A leucine near the end of the chain sits at the heart of this site on MazF, an endoribonuclease from Campylobacterales. Our binder is a 121-residue nanobody. Every structure and binding outcome here is a computed prediction, not a laboratory measurement.

The target: MVMANYIPQSGDLIWLDFTPQSGHEQKGKRPALVVSPKEYNHKSGLCLCVPLTSKIKGYPFEVPCTIQGKRGVILSDQLKSVDFKARGAGFIQQCDIETLSAVKENLALLLEF

The starting nanobody: EVQLVESGGGLVQPGGSLRLSCAASGFTFPIIIMAWYRQAPGKGRELVAGIIQGVGTYYADSVKGRFTISRDNAKNTLYLQMNSLRPEDTAVYYCAALESSGPIDLNKFHWGQGTLVTVSS

Structure prediction before any mutation:
């Protein structure tokens, strides 16, 4: 593995490995958008992220996002704190600023709901 | 079980200041959101200000420039500095917190018992 010392930063789209501890179900690698800044991530060993999915339902907190030509949505309401080293975080690409801003706005709206 | 204990409410004249505190204890997972909500008599609960850990702070338009939210992560204590208080700020103020164990859902927030702030001449 050649991903030594990667520290996620805000706006990074990353692979995370959610392999169960002892389960028979394989979660595999899942893409996620990092929303927390690099300084926080580096000092804490954690990052705050929201998952991506290809299952587009049209919910109000979905944000469209394309990874490597494949369409999907970011689920802004599923914010998680993740140990990115334990989950084998791998950089994919940086999302555009409009996508990141839309996700952050949805997080603010969720506080009002 | 998470417990949130608010303090610092009271009676203050218009233009005055108060500082609210909220001490969190008993959490199992990291607390990723802490926020102040308020409820005036006969009205629904509304967001005043919130912190999403590592992401940012958020304020209702009605309090921007007058209130400042802050958090001491070492003590898991949330603060609200309220300046230039107005009669419409009269409400019970509630501390709320969400642990990092699932989707953002106000029904999964832990809530304090509230502290009353009264702004009147």
């Amino acid at each position: 593995m050649v991903m030594a010392n990667y520290i996620p930063q805000s706006g990074d789209l990353i692979w995370l490995d959610f392999t169960p501890q002892s389960g028979h179900e394989q979660k595999g690698k899942r893409p996620a958008l990092v929303v927390s800044p690099k300084e926080y991530n580096h000092k804490s060993g954690l990052c705050l992220c929201v998952p991506l999915t290809s299952k587009i339902k049209g919910y109000p907190f979905e944000v469209p996002c394309t990874i490597q030509g494949k369409r999907g949505v970011i689920l802004s309401d599923q914010l998680k704190s993740v140990d990115f080293k334990a989950r084998g975080a791998g950089f994919i690409q940086q999302c555009d600023i409009e996508t990141l801003s839309a996700v952050k706005e949805n997080l603010a709206l969720l506080l009002e709901f | 079980e998470v417990q949130l204990v608010e303090s610092g409410g009271g009676l203050v004249q218009p233009g005055g200041s108060l500082r609210l505190s909220c001490a969190a204890s008993g959490f199992t997972f990291p607390i990723i959101i802490m926020a102040w909500y308020r409820q005036a008599p006969g009205k629904g609960r509304e967001l005043v200000a919130g912190i999403i850990q590592g992401v940012g702070t958020y304020y209702a338009d009605s309090v921007k420039g007058r209130f400042t939210i802050s958090r001491d992560n070492a003590k898991n204590t949330l603060y609200l500095q309220m300046n230039s208080l107005r009669p419409e700020d009269t409400a019970v103020y509630y501390c709320a917190a969400l642990e990092s164990s699932g989707p953002i859902d106000l029904n999964k927030f832990h809530w304090g018992q509230g502290t009353l702030v009264t702004v009147s001449s």

Numbering runs sequentially along each chain, without an antibody scheme. That leucine is the target's L111. The binder's I33, L47, I52 and Y58 gather around it, and its Y37 hydrogen-bonds to the leucine's backbone. The binder's CDR2 loop reaches the target's Y40, while CDR3 meets the target's D77 and F113. Each round makes swaps in the best binder so far, called the reference.

## Round 1: Positions 52, 53 and 100

Is I52W+Q53V+S100Q an improvement or a regression from the starting design? A large regression in predicted binding.

In the reference, I52 rests against the target's L107 and L111, Q53 against its Y40, and S100 against its S81. The variant cannot be placed reliably. Tryptophan may crowd the leucines, though any of the swaps could be responsible.

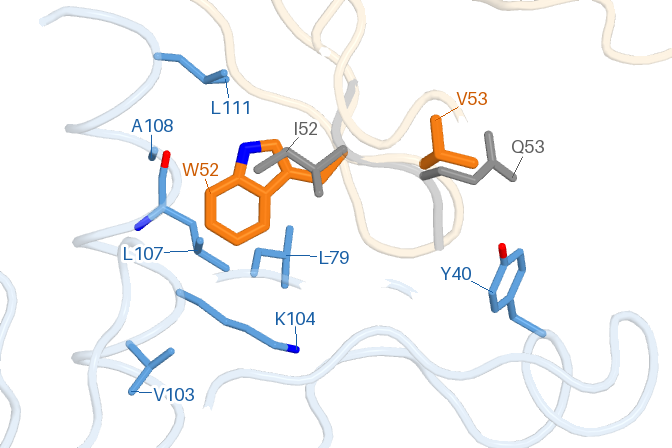
I52W+Q53V overlaid on the reference pose, with old side chains gray, new ones orange, and target residues, including Y40, L107 and L111, blue. The close-ups each come from a single predicted structure, whose polar contacts are dashed; only those that persist from model to model count as bonds in the text.

## Round 2: Positions 50, 53 and 54

How does G50W+Q53H+G54N stack up against the reference? Far behind it, by prediction.

The binder's G50 has no lasting contact, while G54 grazes the target's S36, P37 and Y40. With both glycines and Q53 replaced, no dependable complex emerges. Larger side chains may not fit this part of CDR2.

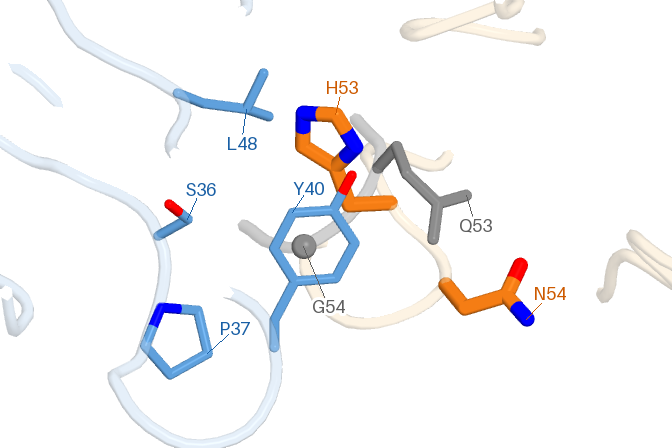
Q53H+G54N overlaid on the reference pose beside the target's S36, P37, Y40 and L48.

## Round 3: Position 104

Should I104L be considered a downgrade? Yes, it is a predicted downgrade.

The binder's I104 makes a backbone-to-backbone hydrogen bond with the target's D77 and leans on its L79 and L110. Leucine has the same backbone and size, yet leaves the binding mode uncertain. Isoleucine branches closer to the backbone, so shape probably matters here.

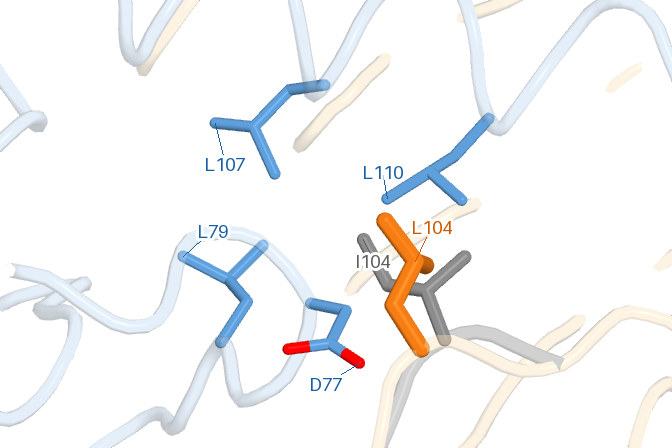
I104L among the target's D77, L79, L107 and L110.

## Round 4: Positions 32 and 106

Would I32T+L106Q impair recognition of the target? Yes, modelled recognition suffers badly.

The binder's I32 lies against the target's L79 and S81, and L106 against the target's F113. Both swaps put polar groups into largely greasy contacts, which may be why the variant has no convincing placement.

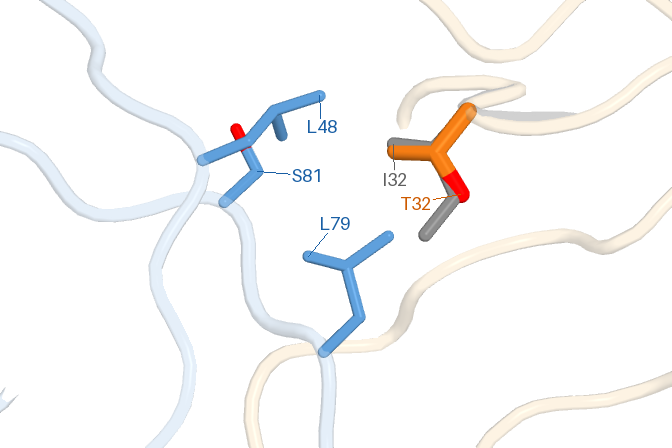
I32T overlaid on the reference pose near the target's L48, L79 and S81.

## Round 5: Positions 33, 54 and 106

Does I33H+G54S+L106I gain affinity? No, predicted affinity drops sharply.

Histidine brings a polar ring to where the binder's I33 meets the target's L111, a plausible mismatch. But the new contacts are unresolved, and the swaps beside the target's Y40 and F113 cannot be judged separately.

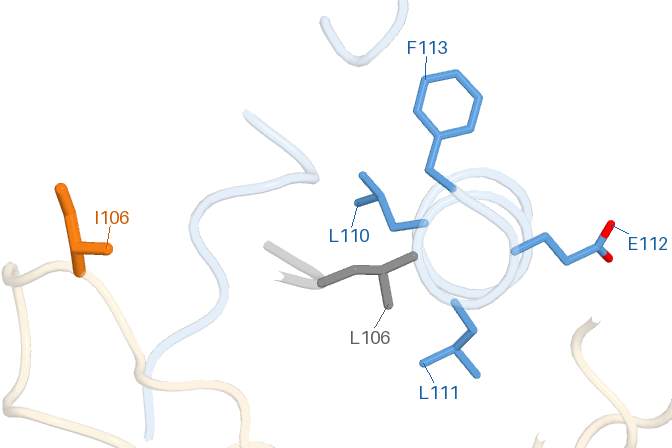
L106I overlaid on the reference pose beside the target's L110, L111, E112 and F113.

## Round 6: Positions 53 and 54

Is Q53E+G54A a step forward or back for binding? A large predicted step forward, and it becomes the reference.

The binder's E53 keeps glutamine's contact with the target's Y40 and adds a hydrogen bond, as suits a carboxylate near a tyrosine hydroxyl. A54 now sits against Y40, which glycine only skimmed, and may also stiffen the loop. Together they appear to outweigh a lost contact between the binder's V55 and the target's L48.

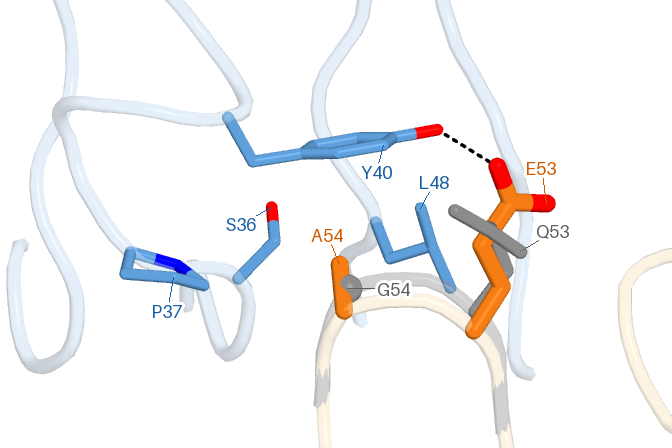
Q53E+G54A with the target's S36, P37, Y40 and L48.

## Round 7: Positions 50 and 104

How does G50P+I104L compare with the new reference? Its computed binding is far behind.

The binder's G50 brushes the target's L111, and I104 still pairs with the target's D77. The variant yields no trustworthy arrangement. I104L is already unfavorable alone, and proline may add backbone strain.

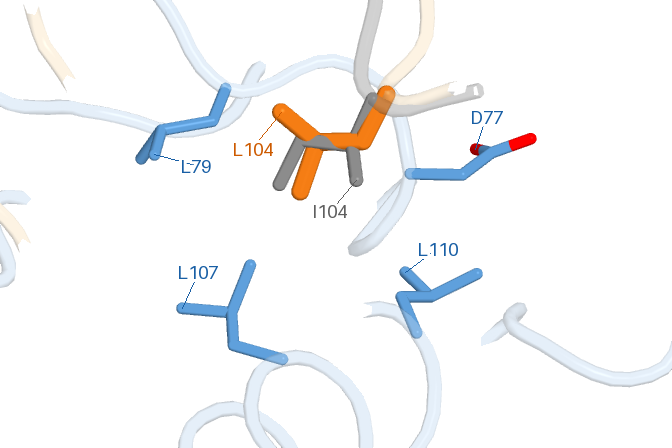
I104L beside the target's D77, L79, L107 and L110.

## Round 8: Positions 53, 58 and 104

Does E53Q+Y58K+I104G count as a downgrade? Yes, a steep one in the prediction.

The swaps remove the carboxylate at the target's Y40, the aromatic ring over its A108 and L111, and the side chain against its L79 and L110. No clear binding mode remains, perhaps because several parts of the interface weaken together.

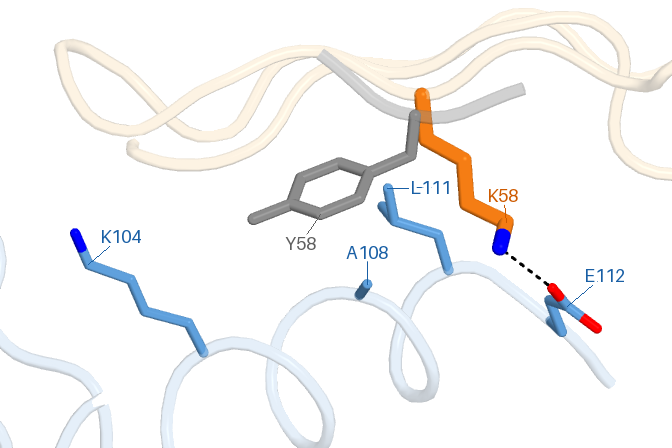
Y58K near the target's K104, A108, L111 and E112.

## Round 9: Position 53

Is it true that E53D would impair recognition? True, predicted recognition declines.

Aspartate keeps the charge and the hydrogen bond to the target's Y40, but loses glutamate's packing against that residue. It is one methylene shorter, which suggests that reach and surface contact count alongside the bond.

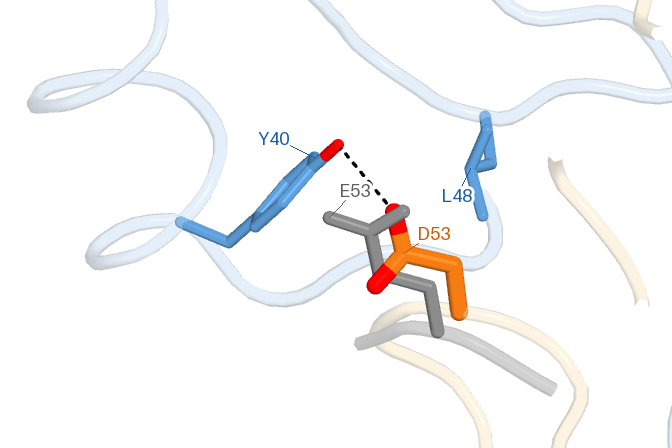
E53D beside the target's Y40 and L48.

## Round 10: Position 108

Is K108S a gain-of-affinity swap? Yes, predicted affinity improves, and S108 joins E53 and A54 in the reference.

Neither lysine nor serine at this CDR3 position touches the target consistently. The swap removes a long, positively charged side chain, but the contacts do not explain the gain.

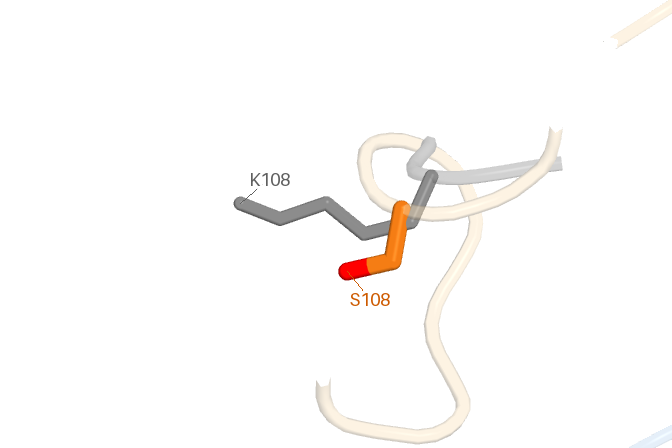
K108S on the binder, with no target residue close enough to draw.

## Round 11: Positions 53 and 108

Is E53Q+S108K an improvement or a regression? A regression in modelled binding.

The binder's Q53 still touches and hydrogen-bonds to the target's Y40, but lacks the contact with the target's L48 that E53 makes in this reference. Restoring lysine also undoes the previous gain, so glutamine's share is unclear.

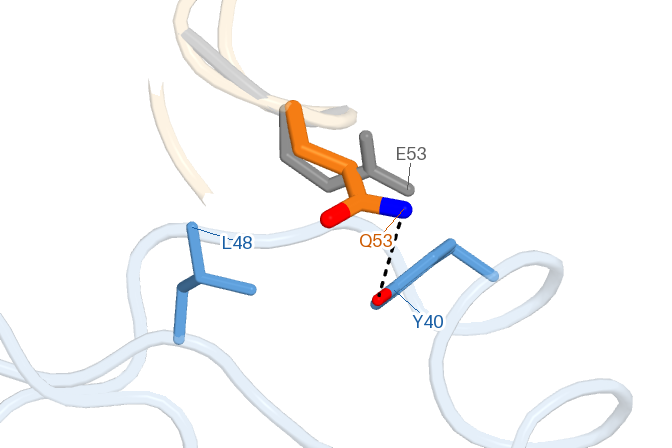
E53Q next to the target's Y40 and L48.

## Round 12: Position 33

Where does I33W stand against the reference? Far behind on predicted binding.

The binder's I33 sits directly against the target's L111, and with tryptophan there the complex is no longer well defined. Since both side chains are hydrophobic, bulk or shape is the likely problem.

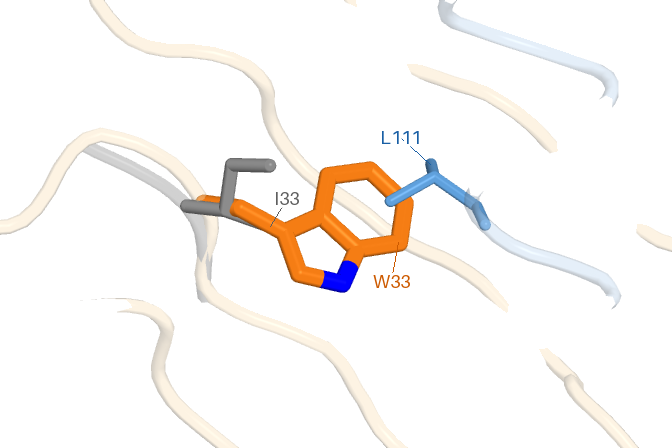
I33W overlaid on the reference pose at the target's L111.

## Round 13: Positions 52 and 109

Should we call I52V+F109Y a downgrade? Yes, a large computed downgrade.

Valine trims a carbon from the side chain facing the target's L107 and L111. Tyrosine adds a hydroxyl to the ring touching the target's F113. A cavity or a buried polar group could be costly, but the variant's placement is too uncertain to tell.

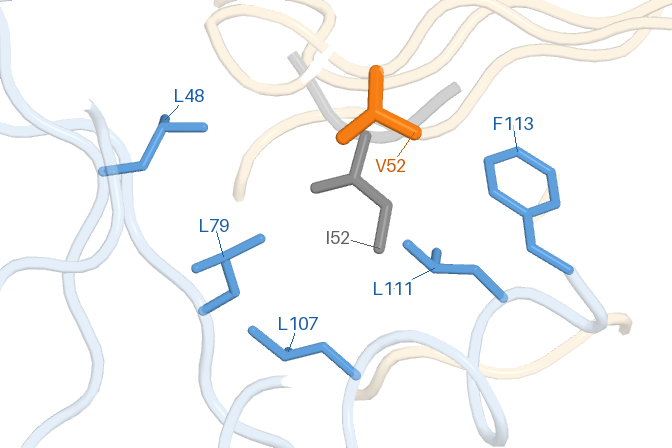
I52V amid the target's L48, L79, L107, L111 and F113.

## Round 14: Positions 55, 57 and 106

Would V55I+T57I+L106I impair recognition? No, recognition is predicted to improve, and all three swaps enter the reference.

Where the binder's V55 meets only the target's V35, I55 also reaches its L48, L79 and L107. The binder's position 57 still has no stable contact, I106 keeps the target's F113, and I104 loses the target's L79. Fuller hydrophobic packing by I55 is an attractive explanation, though no variant isolates it.

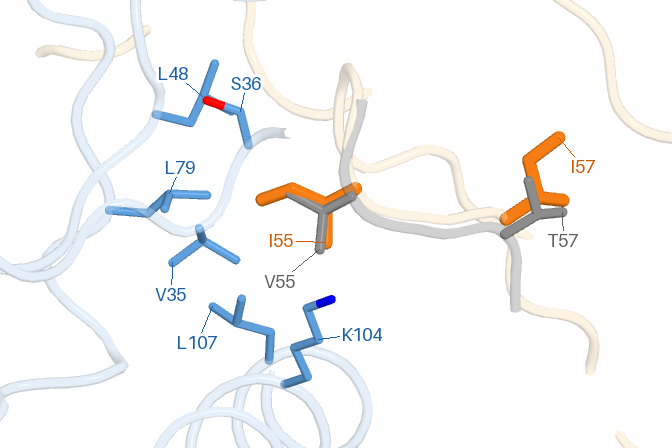
V55I+T57I with target residues including V35, L48, L79 and L107.

## Round 15: Positions 58 and 109

Does Y58W+F109L raise affinity? No, it lowers the expected affinity.

The binder's W58 keeps the target's A108 but trades its L111 for F113. L109 gives up that phenylalanine and only grazes L111. The binder's A35, L47 and I52 also pick up F113, while its I32, L47 and I55 lose the target's L48, L111 and L107, respectively. The repacking around F113 apparently fails to repay those losses.

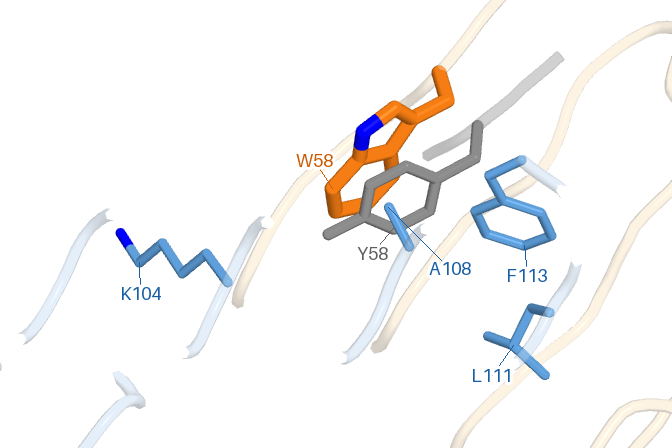
Y58W beside the target's K104, A108, L111 and F113.

## Round 16: Positions 32, 33 and 52

Does I32T+I33T+I52D improve binding or set it back? The prediction is a severe setback.

These binder isoleucines cover the target's L48, L79, L107 and L111, and their polar replacements give no credible complex. Leucine side chains offer no hydrogen-bond partners, so burying hydroxyls and a charge against them is probably expensive.

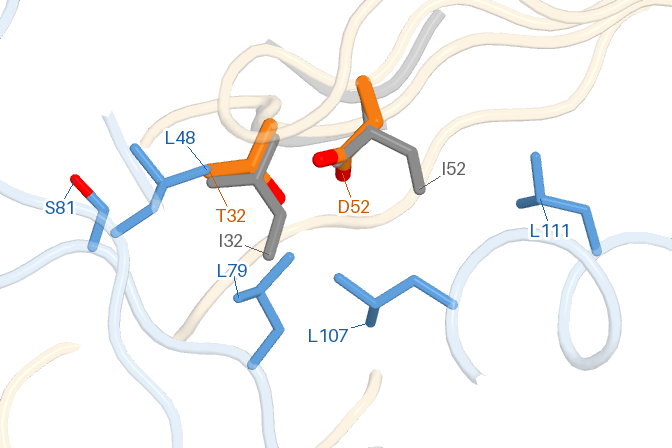
I32T+I52D overlaid on the reference pose near the target's L48, L79, S81, L107 and L111.

## What this target wants

The best design is the one from round 14, carrying Q53E+G54A+V55I+T57I+L106I+K108S. It is predicted to bind far better than the start, with a confidently modelled interface.

Its sequence: EVQLVESGGGLVQPGGSLRLSCAASGFTFPIIIMAWYRQAPGKGRELVAGIIEAIGIYYADSVKGRFTISRDNAKNTLYLQMNSLRPEDTAVYYCAALESSGPIDINSFHWGQGTLVTVSS

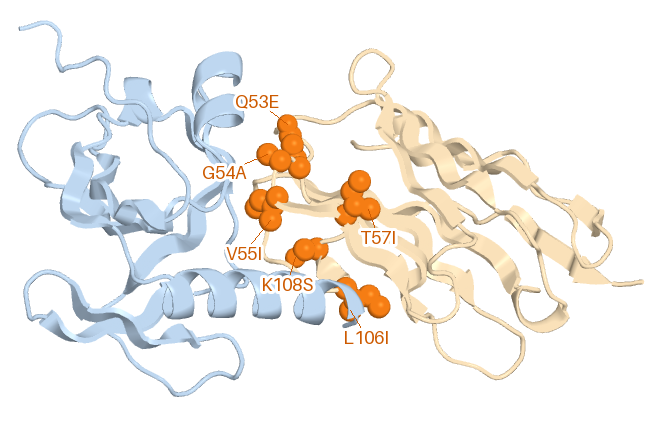
The final complex, with the target pale blue, the binder pale orange, and side chains that differ from the start as orange spheres.

The predictions favor a closely fitted hydrophobic surface over the target's leucines. The binder's I33, L47, I52 and Y58 surround the target's L111, while I32 and I55 cover the target's L48 and L79. The target's F113 is met by the binder's Y37, I106, F109 and W111, a mix of aromatic and aliphatic side chains.

At the target's Y40, the favored pairing is glutamate at binder position 53, long enough to pack as well as hydrogen-bond, with a small alanine at 54. The binder's Y37, S100 and I104 hydrogen-bond to the target's backbone at L111, S81 and D77, respectively. Isoleucine is preferred to leucine at binder position 104, and serine to lysine at 108, the latter for reasons the contacts leave open.

The predictions argue against tryptophan at binder position 33 and the shorter acid at 53. From combined swaps, they also caution against polar residues at 32, 33 and 52, tryptophan or proline at 50, and replacing Y58 or F109. Even a conservative swap can cost predicted affinity here, so match shape as carefully as chemistry.